# Mutating a minibinder against a DUF6884 domain protein

The starting design was a 66-residue minibinder with three helices, set against a DUF6884 domain-containing protein from Bacillales.

Target sequence: MYALISCTKLKQDKACLAREMYLKSTLFSKAVRYIELKGYDDWFILSAKYGLLNKDEVIEPYDVTLNNMKSAEKKEWSRKVADQIQSLKLKNVDFYAGANYREHLLPLLDAQGVKFNVPLLGKGIGEQLQFYTRQMK

Starting binder sequence: MHINVITPENIQILREMAQESDSFEDMFADAQKFFLSGIKDKDIRARELIKLEKNVRIESYRFLAQ

Computed backbone of the complex, before any changes:
Amino acid sequence: MYALISCTKLKQDKACLAREMYLKSTLFSKAVRYIELKGYDDWFILSAKYGLLNKDEVIEPYDVTLNNMKSAEKKEWSRKVADQIQSLKLKNVDFYAGANYREHLLPLLDAQGVKFNVPLLGKGIGEQLQFYTRQMK
Amino acid sequence: MHINVITPENIQILREMAQESDSFEDMFADAQKFFLSGIKDKDIRARELIKLEKNVRIESYRFLAQ
């Protein structure tokens, strides 16, 4: 069982581990703490630039965002990520990522036989922040 | 009449929402759902909506101006 968490707009100023790159974001920080308490086998970052990103990879800051991509670009990104998921043989994944990251990816995972859930489906950003805060008290 | 969705704690939540929102419209929709969905009185909701929109604009602009 693996968790996939989306990157954020706020990034560090310098090269660092991928898991550290997005820690200026409160939502990302809370999501990571929750995911680590849940006891997943591992977790990965859904990066607009790198696709499926290992949390321990050293990366440079970047300004590419998925939310500004055209549909064709999002589909290409989704194909890349699906290929990476298949290459790593991830069979069961939970998404901690918005609709833009999921919309073209989920059909591909379904076709590959990958099981997936969206644990916070239907929650807006405020509801997600509240959920994570309540889990840590 | 003690309903006021614009508190220091809620301003902090708005700042956190601004970090993750793609647009004013998305942020405002999330904020309405989060802060106003429990207010049933139409006049109170309308009053709070005006205050909320103003503060969503402030926090959205502050974040984008970084």
């Amino acid at each position: 069982m693996y968790a996939l968490i989306s990157c954020t707009k706020l990034k560090q100023d310098k090269a660092c581990l991928a898991r550290e790159m997005y820690l200026k974001s409160t939502l990302f920080s809370k999501a990571v703490r929750y995911i680590e308490l849940k006891g997943y086998d591992d977790w990965f970052i859904l990066s607009a630039k790198y696709g499926l990103l290992n949390k321990d990879e050293v990366i440079e800051p970047y300004d590419v965002t998925l939310n500004n991509m055209k549909s064709a670009e999002k589909k290409e990104w989704s194909r890349k990520v699906a290929d990476q998921i298949q290459s790593l043989k991830l069979k069961n994944v939970d998404f901690y990522a918005g609709a833009n990251y999921r919309e073209h990816l989920l059909p591909l995972l379904d076709a590959q036989g990958v099981k997936f859930n969206v644990p916070l489906l239907g929650k807006g950003i405020g509801e997600q922040l509240q959920f994570y805060t309540r889990q840590m008290k | 009449m003690h309903i006021n969705v614009i508190t220091p704690e809620n301003i902090q939540i708005l700042r956190e929402m601004a970090q993750e929102s793609d647009s004013f419209e998305d942020m405002f929709a999330d904020a309405q759902k989060f802060f106003l969905s429990g207010i049933k009185d139409k006049d109170i909701r309308a009053r709070e909506l005006i205050k909320l929109e103003k503060n969503v604009r402030i926090e959205s602009y502050r974040f984008l101006a970084q």

In the binder's first helix, E16 rested on target T26, and M17 on target I125 and G126. Binder Q19 and E20 mixed packing with hydrogen bonds around target L10, S25, T26, L27 and I125. In the following loop, S21 and D22 reached target K9 and N67, respectively. The second helix placed K33 against target G122 and E127, and F34 against target G126, E127 and Q130. From the third helix, F63 leaned on target L10.

All structures and binding changes described here were computed, not measured. Each step made one mutation in the working design, meaning the best binder up to that point.

## Step 1: R62->K

R62->K in the binder left predicted binding about where it was. Neither arginine nor lysine made lasting contact with the target from this third-helix position, and the swap conserved the positive charge. The starting sequence remained the working design.

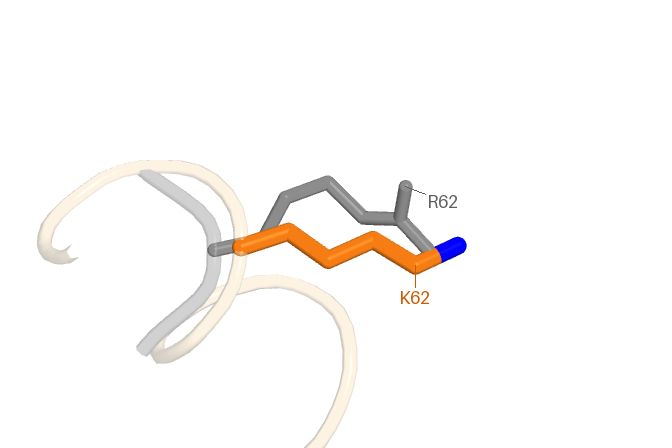
Binder R62->K, with the old side chain gray and the new one orange; target residues, blue in these close-ups, are too distant to appear here. These views use one predicted model apiece and draw its polar contacts as dashes; the discussion ignores those that don't recur across predictions.

## Step 2: F34->T

In the F34->T variant, the predicted interaction with the target was greatly strengthened. Threonine kept this second-helix position against target G126, E127 and Q130 and added a hydrogen bond to the E127 backbone, which a phenylalanine side chain cannot make.

Elsewhere, binder I13 settled onto target L129 and Q130, and binder Q19 gained a hydrogen bond to the backbone of target K24. Binder M17 lost touch with target I125, as did binder D22 with target N67. The smaller, polar side chain probably let the helices seat differently. T34 was carried forward.

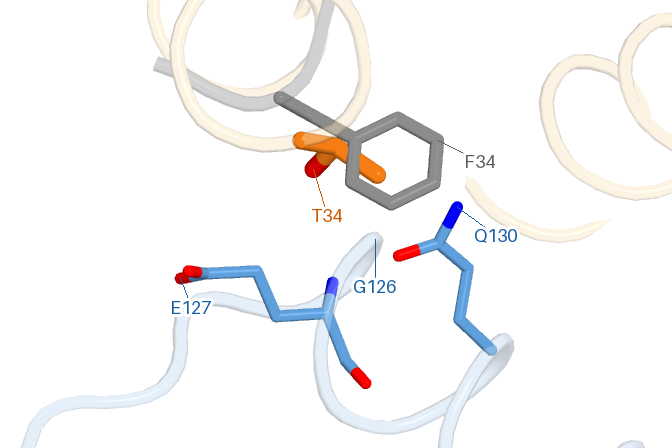
Binder F34->T beside target G126, E127 and Q130.

## Step 3: K33->G

Relative to the working design, K33->G gave a poorer predicted binder. On the second helix, lysine had hydrogen-bonded to the backbone of target G122 and lain along target E127, forming a salt bridge with it. Glycine, with no side chain, only grazed E127. Those losses likely explain the drop, though glycine also tends to destabilize helices.

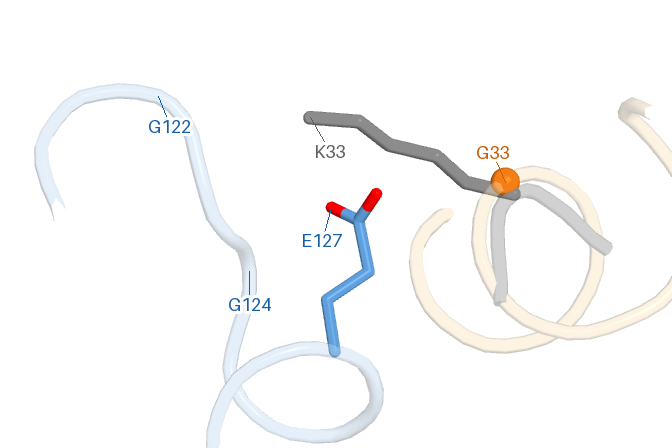
Binder K33->G with target G122, G124 and E127.

## Step 4: M1->N

The M1->N variant was expected to bind about as well as the working design. The binder's first residue sat in a loop and had no persistent target contact as either methionine or asparagine. M1 was retained.

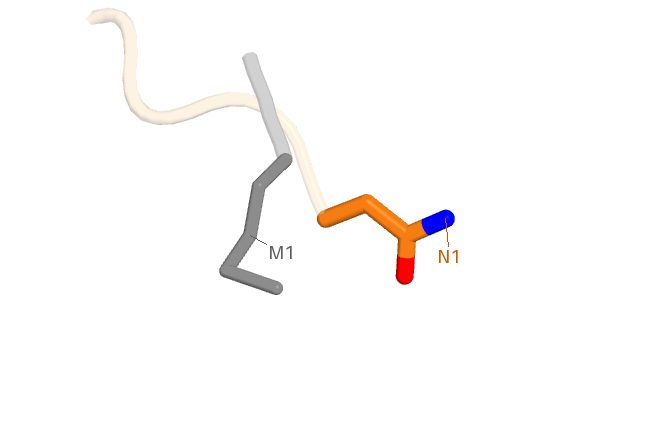
Binder M1->N, with no target residue near enough to draw.

## Step 5: E20->T

Following E20->T, the target was predicted to be bound far less well than by the working design. Glutamate had extended from the first helix to hydrogen-bond with target S25 and lie against L27 and I125. Threonine kept only the I125 contact. It can form hydrogen bonds too, but was probably too short to reach the same partner.

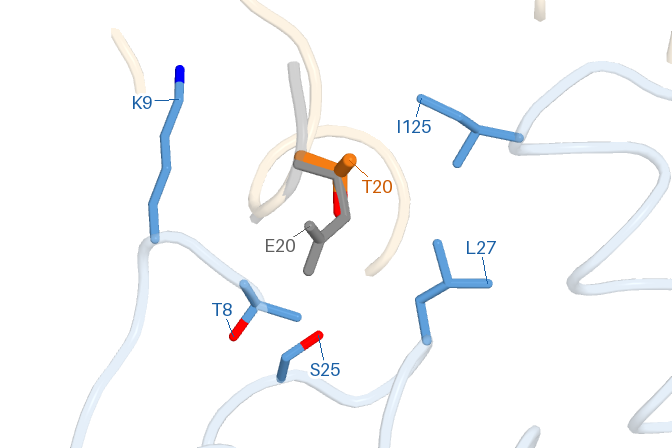
Binder E20->T among target T8, K9, S25, L27 and I125.

## Step 6: K33->E

K33->E in the binder sharply weakened predicted binding. The hydrogen bond to target G122 and the salt bridge to target E127 disappeared, and a negative charge now sat close to that same glutamate. Binder M17 regained contact with target I125, evidently too little to compensate. Turning attraction into repulsion plausibly explains why this cost more than glycine had.

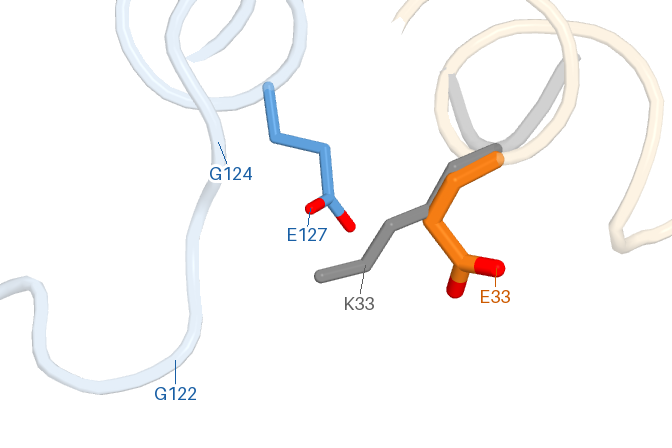
Binder K33->E near target G122, G124 and E127.

## Step 7: D30->N

In the D30->N variant, the modelled interaction was weakened. Aspartate, on the second helix, had nestled against target G124 and I125 and hydrogen-bonded to the backbone of I125 and G126. Asparagine merely brushed G124 and I125.

The target passes from loop into helix here. Backbone NH groups at the start of a helix lack their usual partners and welcome a carboxylate, which may be why a neutral amide of similar size fell short.

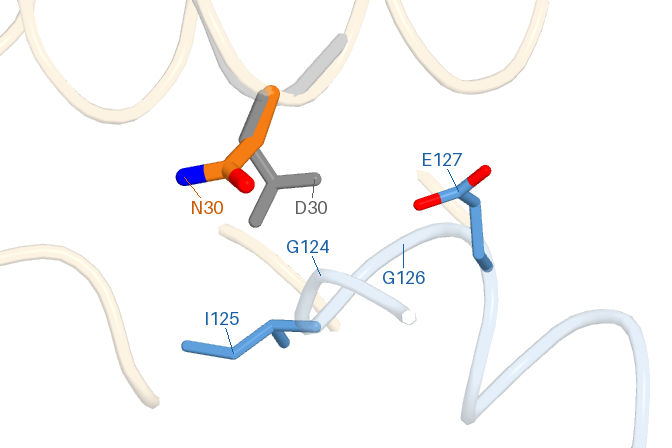
Binder D30->N beside target G124, I125, G126 and E127.

## Step 8: E16->N

Compared with the working design, E16->N made for a poorer binder in the prediction. Asparagine still rested on target T26 and L129 from the first helix, but glutamate's salt bridge to target K30 was gone. That missing charge pair seems to have outweighed a renewed contact between binder M17 and target I125.

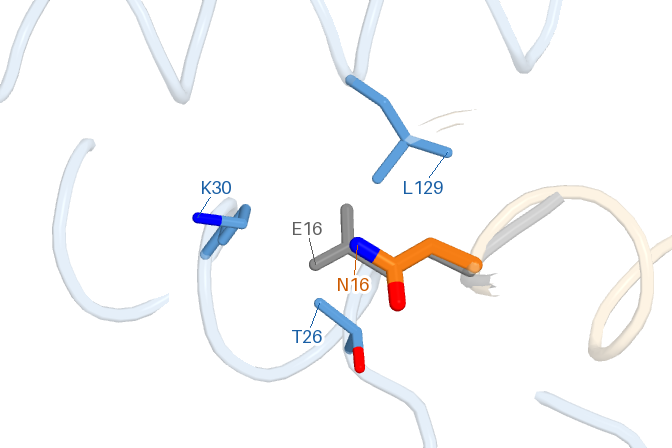
Binder E16->N with target T26, K30 and L129.

## Step 9: I13->E

The I13->E variant was expected to bind much less tightly than the working design. Isoleucine, on the first helix, had packed against target L129 and Q130. Glutamate traded that packing for a hydrogen bond to Q130, and binder T34 stopped packing against target E127. Burying a charge beside a leucine is costly, so the new bond was probably poor compensation for the nonpolar contact.

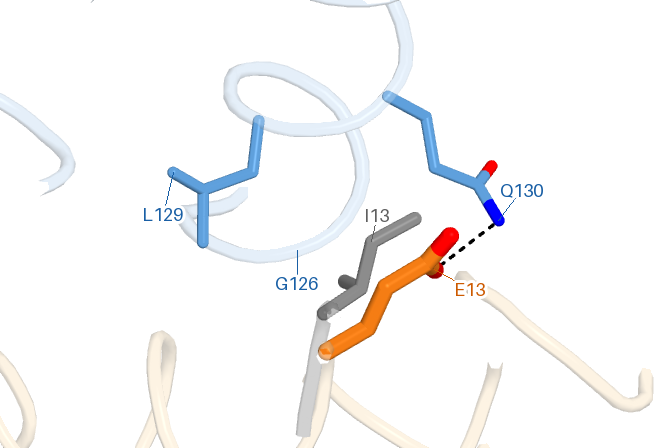
Binder I13->E near target G126, L129 and Q130.

## Step 10: Q19->D

After Q19->D, the target was predicted to be held less well than by the working design. Glutamine, late in the first helix, had lain against target L10 and hydrogen-bonded to the backbone of K24 and T26, as well as to the T26 side chain. Aspartate only skimmed target K9 and L10. Being shorter and lacking a side-chain hydrogen-bond donor, it presumably could not rebuild that network.

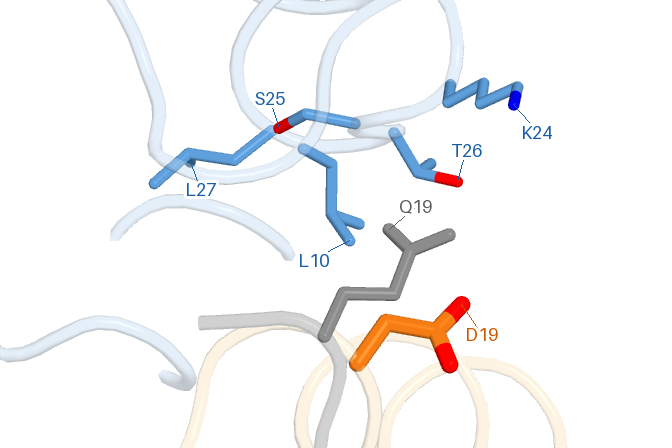
Binder Q19->D among target L10, K24, S25, T26 and L27.

## Step 11: Q19->R

Q19->R in the binder reduced predicted binding. Arginine kept the hydrogen bond to the backbone of target K24 but lost the L10 and T26 contacts. Binder E20 picked up packing on target S25 and a bond to the T26 backbone, while binder T34 left target Q130 and binder D30 came near the like charge of target E127. With both aspartate and arginine falling short, the site appeared to suit glutamine's length and its ability to both donate and accept hydrogen bonds.

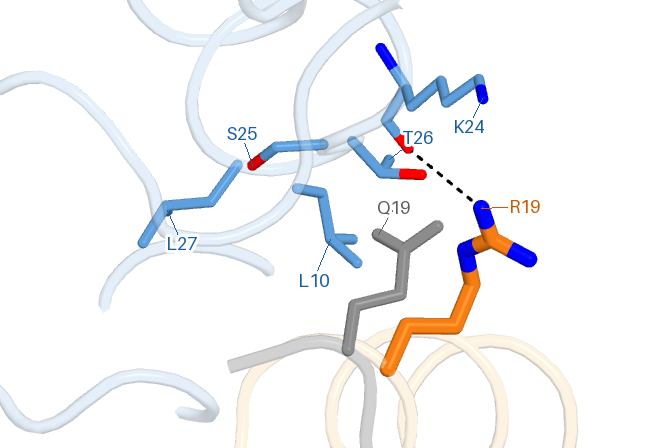
Binder Q19->R with target L10 and K24 through L27.

## Step 12: D30->Y

In the D30->Y variant, the computed interaction was weakened. Tyrosine stayed against target G124 but gave up the I125 packing and the backbone hydrogen bonds to I125 and G126. Asparagine had lost the same bonds, suggesting that neither a similar shape nor a larger surface could replace the compact carboxylate.

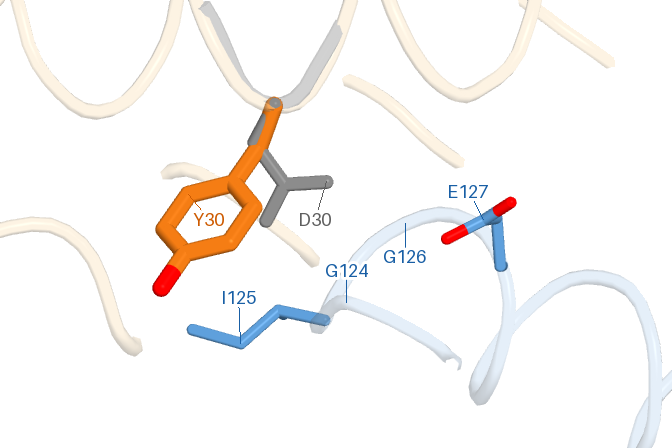
Binder D30->Y beside target G124, I125, G126 and E127.

## Step 13: K40->E

Relative to the working design, K40->E gave a roughly equivalent predicted binder. This loop position did not engage the target with either charge. The reversal that had been so costly at binder position 33 was tolerated here, probably because there was no target partner to repel. K40 stayed.

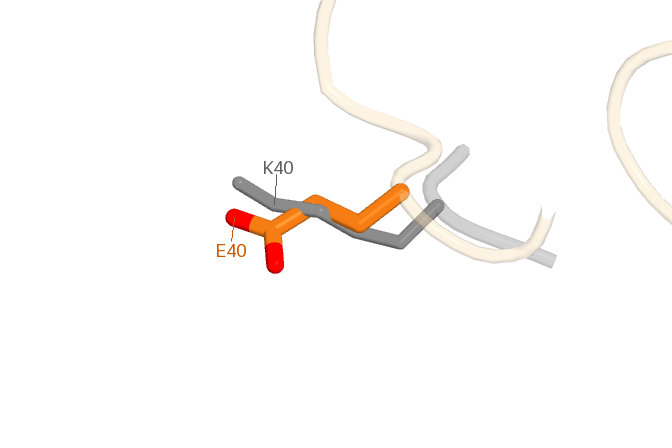
Binder K40->E, with no target residue close enough to show.

## Step 14: E16->Q

The E16->Q variant was expected to bind far less tightly than the working design. Glutamine preserved the packing on target T26 and L129 and still reached target K30, but through a neutral hydrogen bond in place of a salt bridge. Because glutamine and glutamate are nearly the same shape, the comparison pointed to charge as the important property.

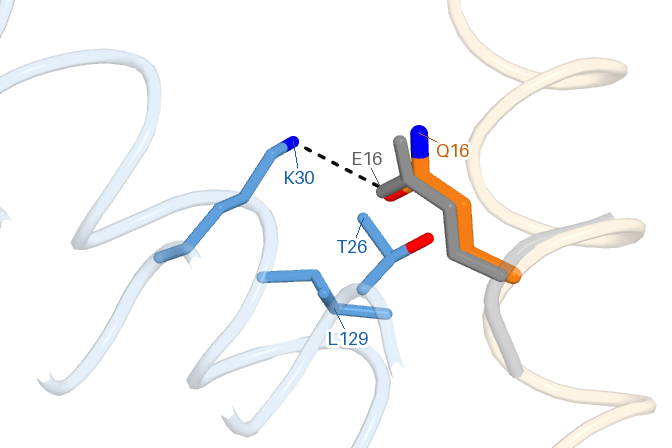
Binder E16->Q near target T26, K30 and L129.

## Step 15: E16->T

Following E16->T, predicted binding fell far below that of the working design. Threonine kept target T26 and L129 but lost K30, and binder D30 sat close to the negative charge of target E127. Every replacement of binder E16 had thus lost the salt bridge and fared worse. The contacts did not clearly explain why asparagine cost the least.

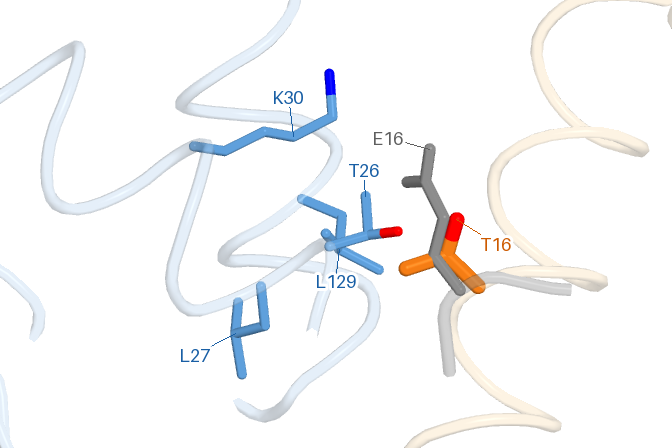
Binder E16->T with target T26, L27, K30 and L129.

## Step 16: F63->K

F63->K in the binder weakened modelled binding. In the working design, this third-helix phenylalanine made only glancing contact with target L10, and lysine made none that lasted. Binder Q19 also lost its bond to the backbone of target K24, and binder D30 approached the like-charged target E127. The ring may have helped position its neighbours more than its light contact suggested.

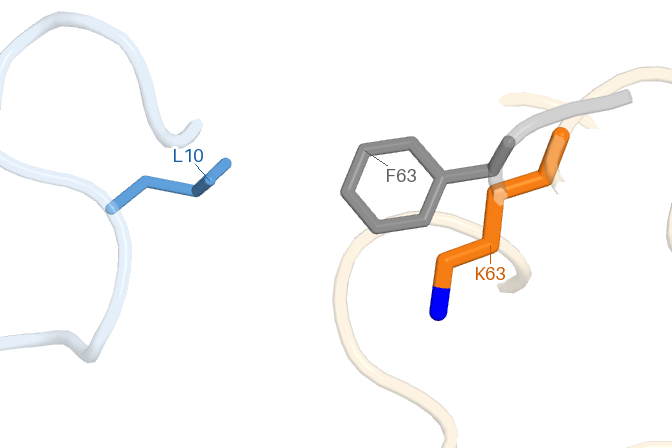
Binder F63->K beside target L10.

## Step 17: K33->M

In the K33->M variant, the predicted interaction was weaker. Methionine resembles lysine's long nonpolar stem but lacks its charged tip. It scarcely met target E127 and made neither the salt bridge nor the hydrogen bond to target G122. Together with glycine and glutamate, this implied that the terminal ammonium group did much of the work.

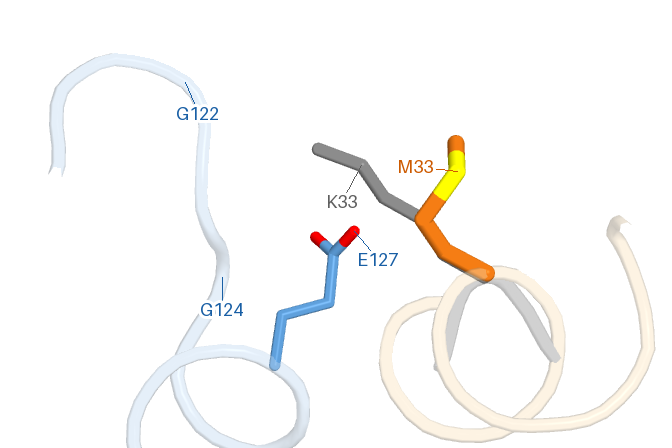
Binder K33->M near target G122, G124 and E127.

## Step 18: S60->F

The S60->F variant was expected to bind more tightly than the working design. Neither serine nor phenylalanine held any consistent target contact from this third-helix position, so the contacts did not explain the gain. Better packing within the binder was one untested possibility. F60 joined T34 in the working design.

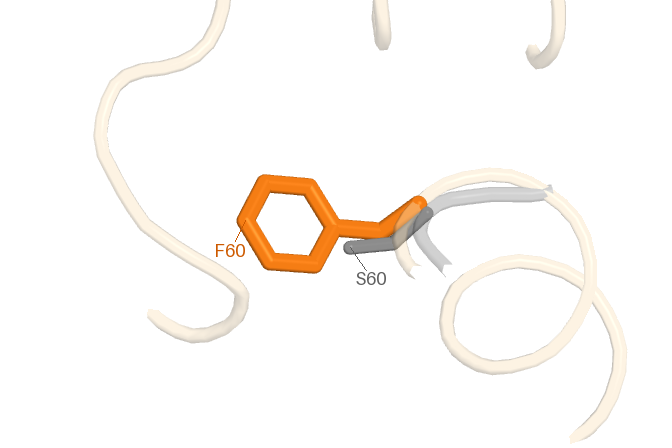
Binder S60->F, with no target residue within drawing range.

## Step 19: T34->H

Relative to the updated working design, T34->H made a far poorer predicted binder. Histidine still lay against target G126, E127 and Q130 but lacked the hydrogen bond to the E127 backbone. Binder I13 came off target L129, and binder D30 lost both its packing on target G124 and its bond to the I125 backbone. As with phenylalanine, a ring here probably kept neighbouring residues from seating well.

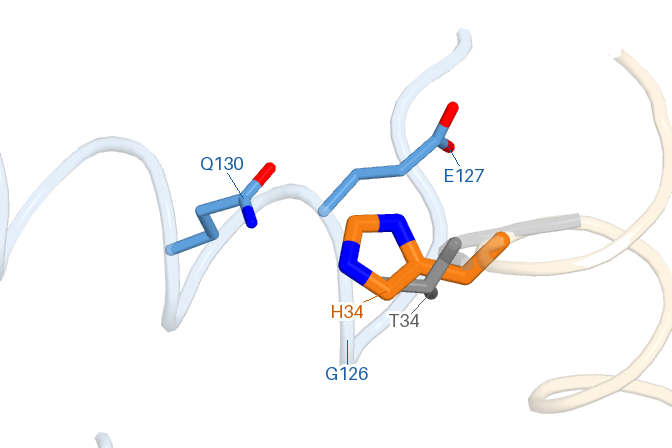
Binder T34->H beside target G126, E127 and Q130.

## The design with F34->T/S60->F

The highest-ranked variant carried F34->T/S60->F. It was predicted to bind far better than the starting design, and its interface was modelled with confidence.

Final binder sequence: MHINVITPENIQILREMAQESDSFEDMFADAQKTFLSGIKDKDIRARELIKLEKNVRIEFYRFLAQ

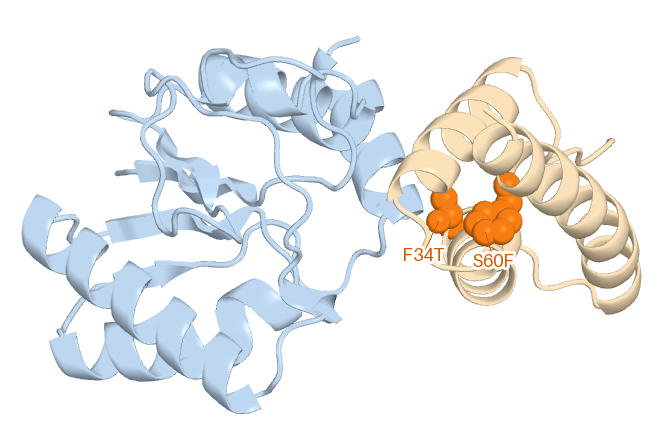
The whole final complex, with the target pale blue, the binder pale orange and the side chains from F34->T/S60->F as orange spheres.

## What this target wants from a binder

On the binder's first helix, the predictions favored nonpolar I13 against target L129 and Q130, and negatively charged E16 opposite target K30. They also favored the amide of Q19 for bonding to target K24 and T26, and the reach of E20 toward target S25 and L27.

On the second helix, they favored the short carboxylate of D30 at the backbone of target I125 and G126, and the positive tip of K33 by target G122 and E127. Position 34 did best with threonine, small and able to hydrogen-bond to the backbone of target E127.

On the third helix, phenylalanine was preferred at 63, beside target L10, and at 60, for unexplained reasons. The final interface also included binder M17 on target G126 and binder S21 and D22 at target K9, though no step tested them. The mutations at binder positions 1, 40 and 62 made little difference.

The predictions argued against a bulky ring at binder position 34, an acid at 13 or 33, removing the charge at 16, 30 or 33, shortening 20, and replacing the amide at 19 with a charged group. Overall, they favored side chains with the length and charge to meet a specific target partner, often its backbone.